# Nanobody substitutions against a TRI1-like protein

Target, the TRI1-like protein of the cat flea, Ctenocephalides felis: MGSRRHTRREAKSRTNSSTTLSEVLINEAKKKRAPRNSGIHKRYRLSPELAKLIGSNEPETRYNVVKLIWIQIKERKLQDPEDPAYIDCDEEFESVTGMVRLKGFTIMKYLNSHFWNR

Starting nanobody: EVQLVESGGGLVQPGGSLTLSCAASGSTSGINNMAWYRQAPGKKRELVAGIYAGILTSYMDSVKGRFTISRDNAKNSVYLQMNSLRAEDTAVYYCLAGDDSEGGKEYWGQGTLVTVSS

Structure prediction before any mutation:
């Protein structure tokens, strides 16, 4: 009778089960995929143009989009070397931002229309 | 609304060091980008260092290796560690914060004077 309830113990053995690096990375990836939809964790669908620019077709937080945008700016060397506060947009950035040249510090104001709520 | 207060400026000899601090107060949860600008007499204001998306740093070429920008999220503060100071670093240093809410607001501090002189 009965000690079957012992098998229902919610396994709080979260430690020790991730002995390999690959298991840790898989668990982090699963955690990263789980959506949180409030505050700074809210994920938005992105316009096709923005999604292509940053290389992601999944919903993203504003923070992650800003990070991915800055990675692209750095990789493409779009900061003006004479005045690095400014970004000289290439063709793809211009099609998304609507600007040939913009202040990188407030780049989100040129991206707001690319965040779709539904 | 965000208010920024800089501190840490002063008179220092060439080769010396200073740490600038900028404390943000108010509705700071939307602040993703922070930066230091400087303006020397008779010159245009220039970006010295920026920290973007909370982690990505950028520096003007003449300060790379000498200046380090960092952010303390718990204190809503950004710092500029300035080492190996030179006479050409003499300027008023301004803290800037960028809010990535719709509209893309910028907030500026009042400035702190750094004088590098023997």
């Amino acid at each position: 009778m009965g000690s079957r309830r012992h098998t229902r113990r919610e396994a709080k053995s979260r430690t020790n089960s991730s002995t390999t690096l690959s298991e840790v990375l898989i668990n982090e990836a699963k955690k990263k995929r789980a959506p949180r939809n409030s505050g700074i964790h809210k994920r938005y669908r992105l316009s096709p143009e923005l999604a292509k620019l940053i290389g992601s077709n999944e919903p993203e937080t504003r923070y992650n989009v800003v990070k991915l945008i800055w990675i692209q700016i750095k990789e493409r060397k779009l900061q003006d070397p004479e005045d690095p506060a400014y970004i000289d947009c290439d063709e793809e950035f211009e099609s998304v931002t609507g600007m040939v040249r913009l202040k990188g510090f407030t780049i989100m104001k040129y991206l707001n229309s690319h965040f779709w709520n539904r | 609304e965000v208010q920024l207060v800089e501190s840490g400026g002063g008179l220092v000899q060439p080769g010396g060091s200073l740490t600038l601090s900028c404390a943000a107060s108010g509705s700071t949860s939307g602040i993703n980008n922070m930066a230091w600008y400087r303006q020397a007499p008779g010159k245009k204001r220039e970006l010295v260092a920026g920290i973007y998306a909370g982690i990505l740093t950028s520096y003007m070429d003449s300060v790379k290796g000498r200046f380090t920008i960092s952010r303390d999220n718990a204190k809503n503060s950004v710092y500029l560690q300035m080492n190996s100071l030179r006479a050409e670093d003499t300027a008023v240093y301004y803290c800037l914060a960028g809010d990535d809410s719709e509209g893309g607001k910028e907030y500026w501090g009042q400035g702190t004077l750094v004088t590098v002189s023997s």

The target site combines helical residues, including Arg62, Tyr63, Val66, Trp70 and Lys74, with loops around Ala85 and Phe105. In the starting complex, the binder's CDR1 meets target Phe105, CDR2 lies along the stretch from Tyr63 to Lys74, and CDR3 reaches Phe105, Thr106 and Met108. Binder framework residues Tyr37 and Leu47 cover target Ala85.

All structures and binding effects here are computed, not measured. Numbering is sequential along each chain and follows no antibody scheme. Every substitution is in the binder, made on and compared with the best design so far.

## Round 1: Glycine 103 to glutamate

Gly103, in CDR3, only grazes target Lys109 and Asn112. With glutamate, predicted binding is essentially unchanged, and the substitution is not kept.

Glu103 makes only marginal contact with Lys109, so its charge apparently finds no firm partner. Elsewhere, binder Leu56 meets target Ile71 and binder Asp100 gains a backbone hydrogen bond to target Arg62, without evident benefit.

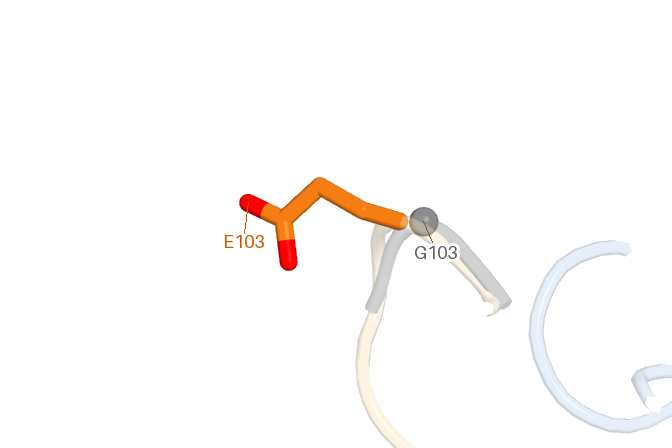
Glycine 103 (gray) to glutamate (orange), with the old binder laid onto the new pose and no target residue (otherwise blue) near enough to draw. In every panel, a dashed line is a polar contact in that particular model; the text follows the consensus of the predictions, so the two can differ.

## Round 2: Methionine 34 to valine and glycine 103 to histidine

Met34 in CDR1 brushes target Phe105, while Gly103 sits at the edge of target Lys109 and Asn112. The pair ranks about level with the starting design, which stays.

Val34 remains marginal and His103 has no lasting target contact, although binder Glu102 gains a backbone hydrogen bond to target Asn112. Both side chains seem peripheral to the interface.

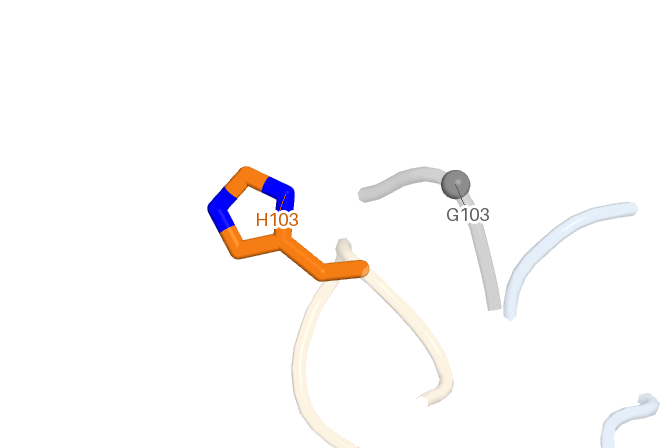
Glycine 103 to histidine, with no target residue close enough to show.

## Round 3: Glutamate 102 to aspartate

Glu102 in CDR3 has no consistent partner on the target at this stage. Shortening it makes little difference to predicted binding, and glutamate is retained.

Asp102 also lacks a stable contact, while binder Leu56 picks up target Ile71. The exchange preserves the negative charge, which may be why it is tolerated.

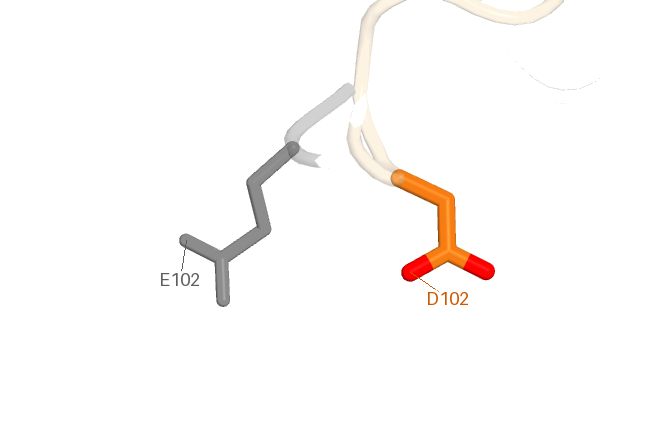
Glutamate 102 to aspartate, with the old binder laid onto the new pose and no target residue within drawing range.

## Round 4: Asparagine 32 to aspartate

Asn32 in CDR1 lightly touches target Tyr63. Aspartate, similar in shape but charged, ranks worse and is dropped.

The variant cannot be placed reliably on the target, so its contacts are unknown. One possibility is that a carboxylate is costly to shield from water beside the tyrosine ring.

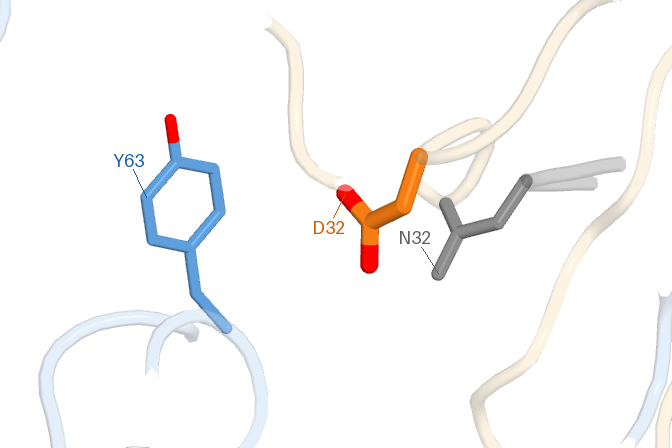
Asparagine 32 to aspartate, beside target Tyr63.

## Round 5: Aspartate 100 to glutamine

Asp100 in CDR3 rests against target Met108. Predicted binding is greatly improved with glutamine, and this becomes the best design so far.

Gln100 lies against target Val66. Binder Leu56 also gains contact with target Ile71 and Lys74, and binder Glu106 with target Phe105. Val66 and Met108 are nonpolar and cannot replace the water that a carboxylate loses on burial, so a neutral side chain probably suits this patch better.

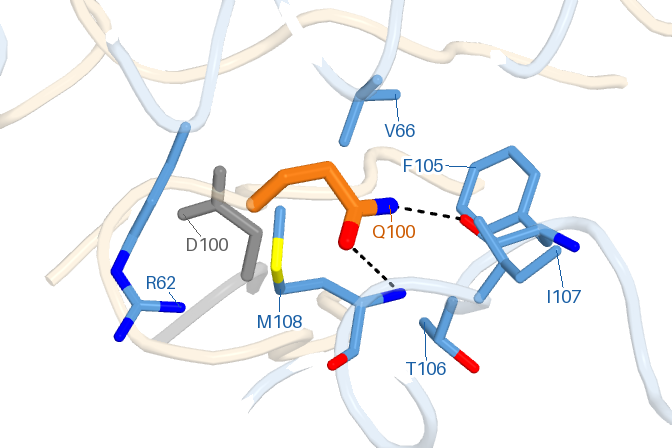
Aspartate 100 to glutamine, among target Arg62, Val66, Phe105 and Met108.

## Round 6: Tyrosine 52 to tryptophan and leucine 56 to valine

Both CDR2 residues lean on target Trp70, and Leu56 also reaches target Ile71 and Lys74. Together the substitutions leave predicted binding about the same, and neither is carried forward.

Trp52 spans target Trp70 and Phe105, while Val56 keeps Trp70 and Lys74. Binder Ala53 and Ile55 add packing along the helix, but binder Thr57 and Ser58 lose their hydrogen bonds to Lys74. The gains and losses may cancel.

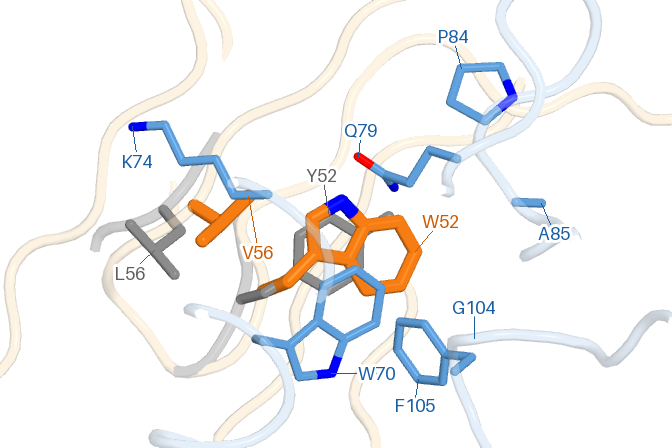
Tyrosine 52 to tryptophan and leucine 56 to valine, with target Trp70, Lys74, Gln79 and Phe105.

## Round 7: Asparagine 32 to alanine

In the best design so far, Asn32 sits against target Tyr63. Alanine is expected neither to help nor to hurt, so asparagine stays.

Ala32 maintains the contact with Tyr63. A methyl group appears sufficient here, which suggests that the penalty for aspartate comes from adding charge more than from losing the amide.

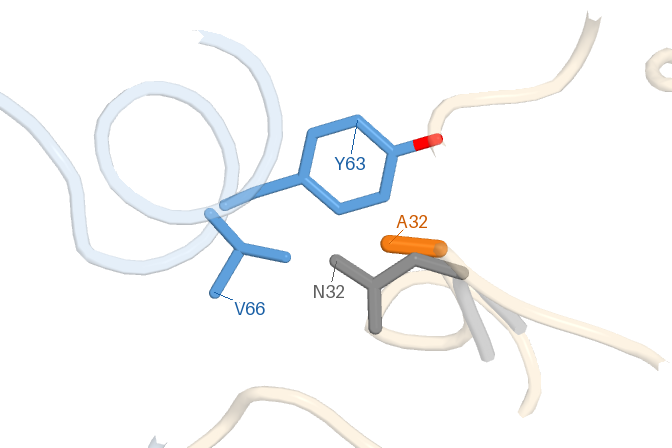
Asparagine 32 to alanine, near target Tyr63 and Val66.

## Round 8: Tyrosine 52 to isoleucine

Tyr52 lies against target Trp70. Predicted binding is sharply reduced with the branched aliphatic side chain, and the substitution is discarded.

No dependable model of the complex emerges. Since tryptophan is tolerated here alongside Val56, the likely requirement is an aromatic ring, whose broad, flat surface isoleucine cannot reproduce.

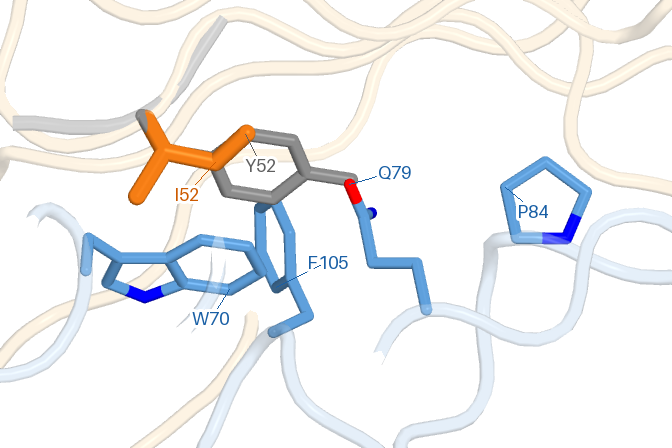
Tyrosine 52 to isoleucine, laid onto the earlier design's pose, with target Trp70, Gln79, Pro84 and Phe105.

## Round 9: Glutamine 100 to valine

Gln100 contacts target Val66. The valine variant ranks better and takes over as the best design so far.

Though smaller, Val100 touches target Arg62 and Tyr63 as well as Val66. The progression from aspartate through glutamine to valine suggests a preference for a compact hydrophobic group, which can settle among these side chains without burying polar atoms of its own.

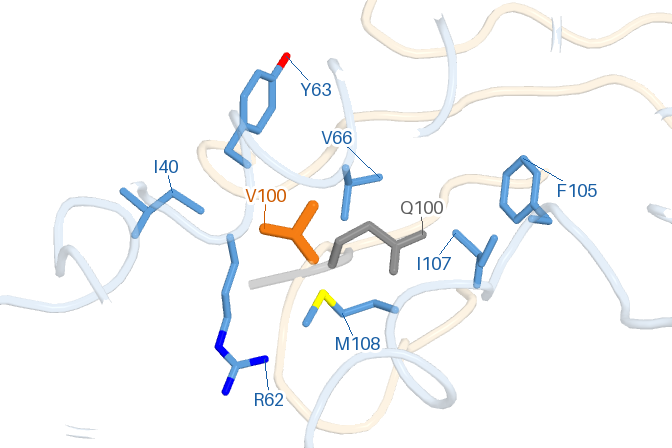
Glutamine 100 to valine, among target Arg62, Tyr63, Val66 and Met108.

## Round 10: Alanine 53 to valine and tyrosine 59 to arginine

In CDR2, Ala53 sits against target Lys67, and Tyr59 skims target Pro84. This pair is expected to hurt binding considerably and is not kept.

Val53 contacts target Val66 and Lys67, Arg59 finds no regular partner, and binder Leu56 loses target Ile71. Extra bulk at 53 might disturb the fit of CDR2, or arginine might be unwelcome near an already basic site. The two effects cannot be separated here.

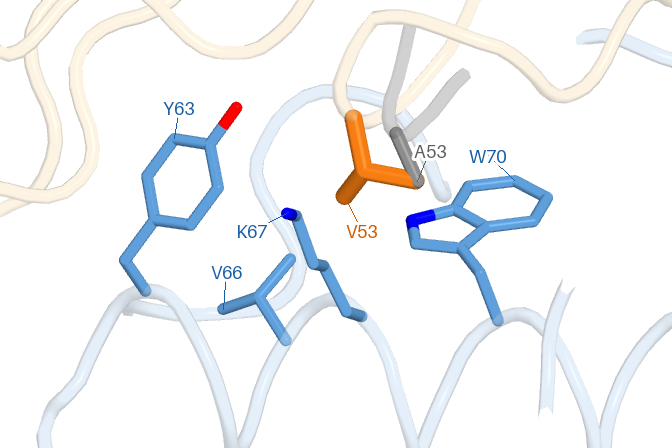
Alanine 53 to valine, with target Tyr63, Val66, Lys67 and Trp70.

## Round 11: Leucine 56 to valine

Leu56 spans target Trp70, Ile71 and Lys74. Tried alone, valine leaves the ranking about where it is, and leucine remains.

Val56 gives up Ile71, and binder Thr57 loses its backbone hydrogen bond to Lys74. Meanwhile binder Ser29, Ala53 and Ile55 gain contacts with target Ile40, Trp70 and Lys67, respectively. These adjustments seem to compensate for the shorter side chain.

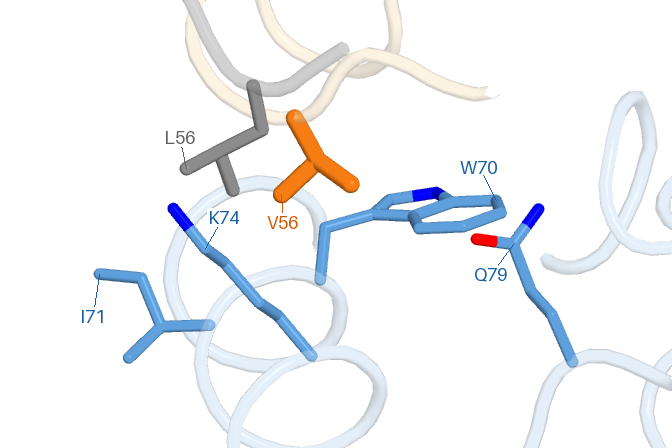
Leucine 56 to valine, beside target Trp70, Ile71, Lys74 and Gln79.

## Round 12: Glutamate 102 to methionine

Glu102 now lies against target Arg62. The methionine variant ranks far worse and is set aside.

Met102 makes a backbone hydrogen bond to target Asn112 in place of the Arg62 contact, and binder Asn33 loses its hydrogen bond to the backbone of target Phe105. An acid near Arg62 may help position CDR3, with effects that extend to CDR1.

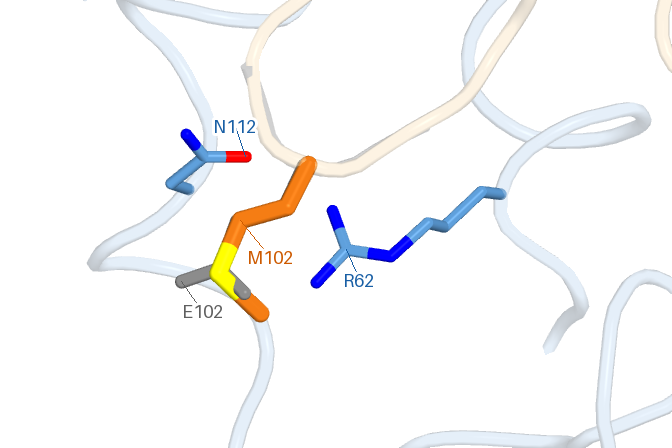
Glutamate 102 to methionine, with target Arg62 and Asn112.

## Round 13: Leucine 56 to asparagine and glycine 103 to histidine

Leu56 covers target Trp70, Ile71 and Lys74, while Gly103 just reaches target Lys109 and Asn112. With both substitutions, predicted binding is reduced, so neither is adopted.

Asn56 loses Ile71, and His103 stays marginal. Binder Thr57 loses its backbone hydrogen bond to Lys74, though binder Ala53 and Ile55 gain packing. Valine at 56 loses the same contacts without penalty, and His103 is tolerated in round 2. The polarity of Asn56 is therefore the likelier cause, although it is not tested alone.

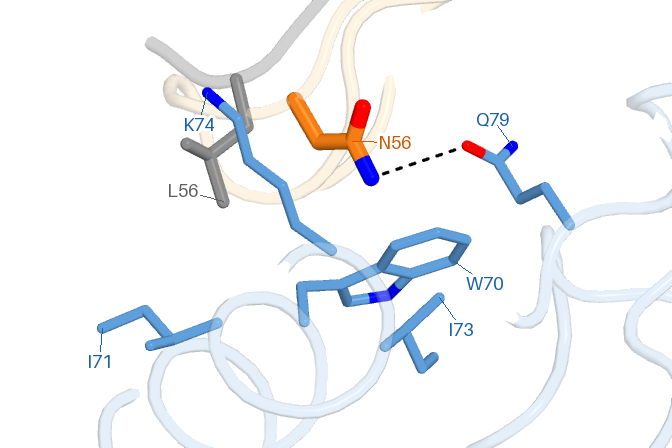
Leucine 56 to asparagine, near target Trp70, Ile71 and Lys74.

## Round 14: Valine 100 to arginine

Val100 nestles among target Arg62, Tyr63 and Val66. Arginine brings a large drop in predicted binding, and valine stays.

The binding geometry is too uncertain to assign contacts. A long cationic side chain would plausibly crowd this patch and repel Arg62. Both charged residues tried at 100 rank well below the neutral ones.

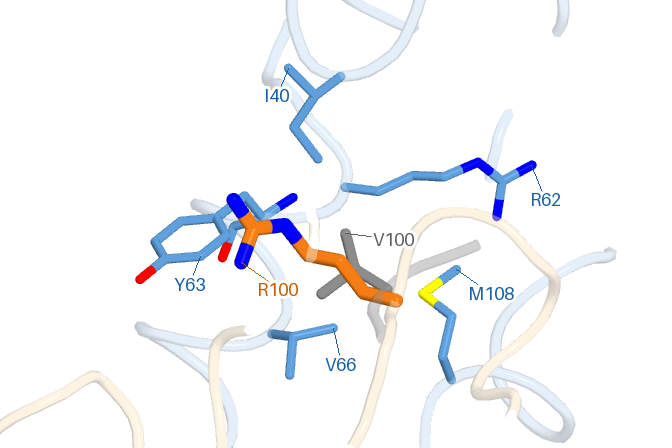
Valine 100 to arginine, laid onto the earlier design's pose, with target Arg62, Tyr63, Val66 and Met108.

## Round 15: Glutamate 102 to tryptophan

Glu102, against target Arg62, is exchanged for a large aromatic residue. Predicted binding is strongly reduced, and the substitution is dropped.

Trp102 only grazes target Arg62 and Asn112, the binder shifts on the target, and binder Asn33 again loses its hydrogen bond to target Phe105. With aspartate tolerated earlier and both hydrophobic replacements penalized, negative charge looks like the useful property here.

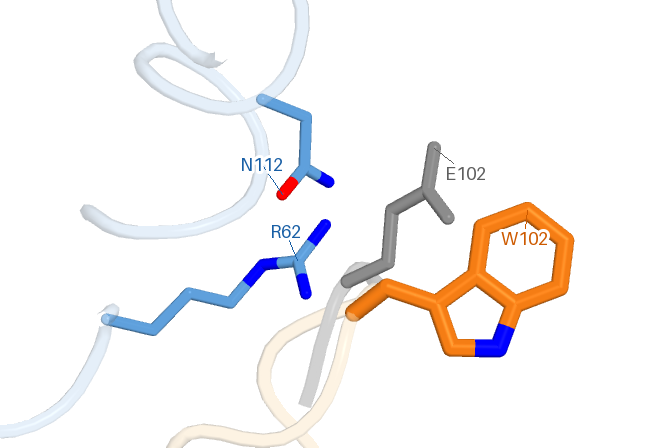
Glutamate 102 to tryptophan, with target Arg62 and Asn112.

## Round 16: Asparagine 33 to aspartate and serine 58 to arginine

Asn33 in CDR1 rests on target Phe105 and hydrogen-bonds to its backbone. Ser58 in CDR2 hydrogen-bonds to target Lys74 and Gln79. The double variant ranks far worse and is not carried forward.

Its placement on the target is unresolved. Aspartate lacks the hydrogen-bond donor of asparagine's side chain, and arginine would bring bulk and positive charge next to Lys74. Either change, or both, could be responsible.

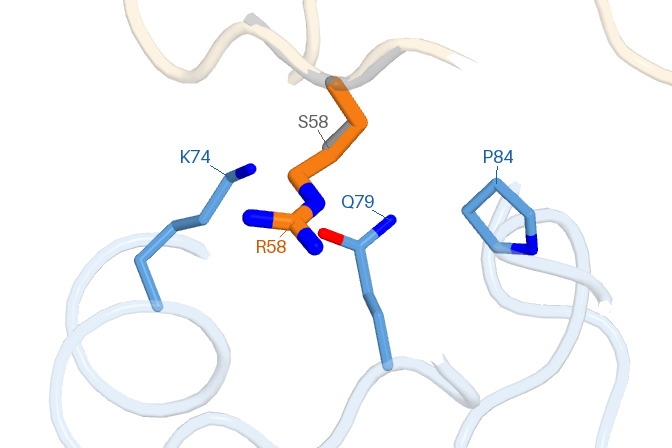
Serine 58 to arginine, laid onto the earlier design's pose, with target Lys74, Gln79 and Pro84.

## Round 17: Asparagine 32 to alanine and glycine 98 to serine

Asn32 contacts target Tyr63, and Gly98 in CDR3 scarcely reaches target Phe105. Predicted binding is improved, and both substitutions are kept.

Ala32 stays against Tyr63, while Ser98 rests on Phe105 and hydrogen-bonds to its backbone. Alanine alone makes little difference in round 7, so serine is the more likely source of the gain, although that comparison has glutamine at 100.

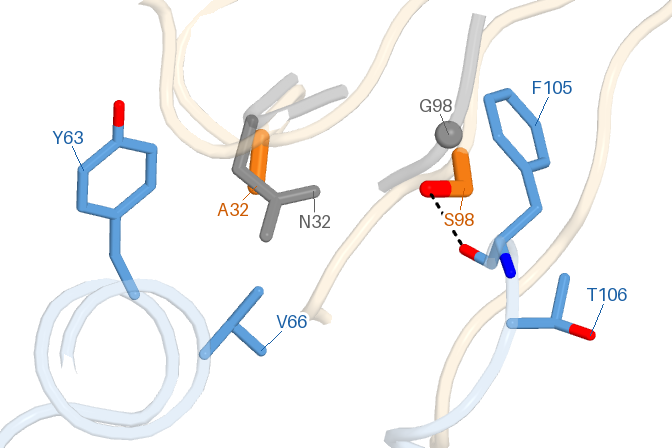
Asparagine 32 to alanine and glycine 98 to serine, with target Tyr63, Val66, Phe105 and Thr106.

## The final design and what the target favors

The best design overall comes from round 17: EVQLVESGGGLVQPGGSLTLSCAASGSTSGIANMAWYRQAPGKKRELVAGIYAGILTSYMDSVKGRFTISRDNAKNSVYLQMNSLRAEDTAVYYCLASDVSEGGKEYWGQGTLVTVSS

It carries asparagine 32 to alanine, glycine 98 to serine and aspartate 100 to valine. It ranks far better than the start, and its interface is predicted with confidence.

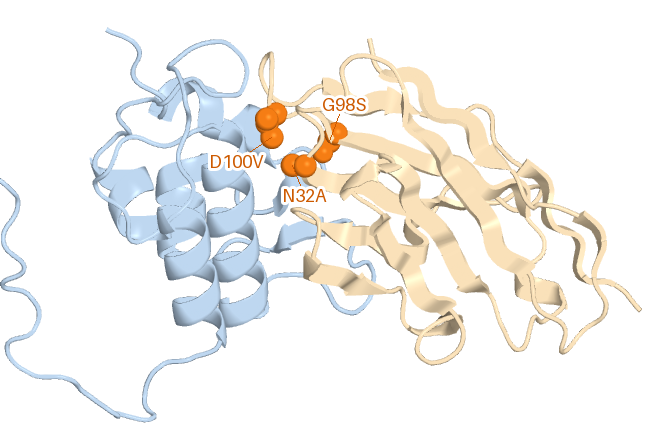
The final complex, with the target pale blue, the binder pale orange and the side chains that differ from the start as orange spheres.

The predictions most clearly favor a compact hydrophobic residue at binder position 100, where valine finally contacts target Arg62, Tyr63, Val66 and Met108. Around target Phe105, they favor small polar residues that hydrogen-bond to its backbone, binder Asn33 and Ser98, with Ala35 and Leu96 supplying nonpolar contact.

Against target Trp70, the preferred binder has an aromatic ring at 52 and an aliphatic residue, leucine or valine, at 56. An acid is favored at 102, near target Arg62. Small residues at 53 and 58 appear worth preserving, though that evidence, like that for Asn33, comes from paired substitutions. Positions 34 and 103 seem more permissive.

The predictions argue against either charge at binder position 100, aspartate at 32, isoleucine at 52 and large hydrophobic side chains at 102.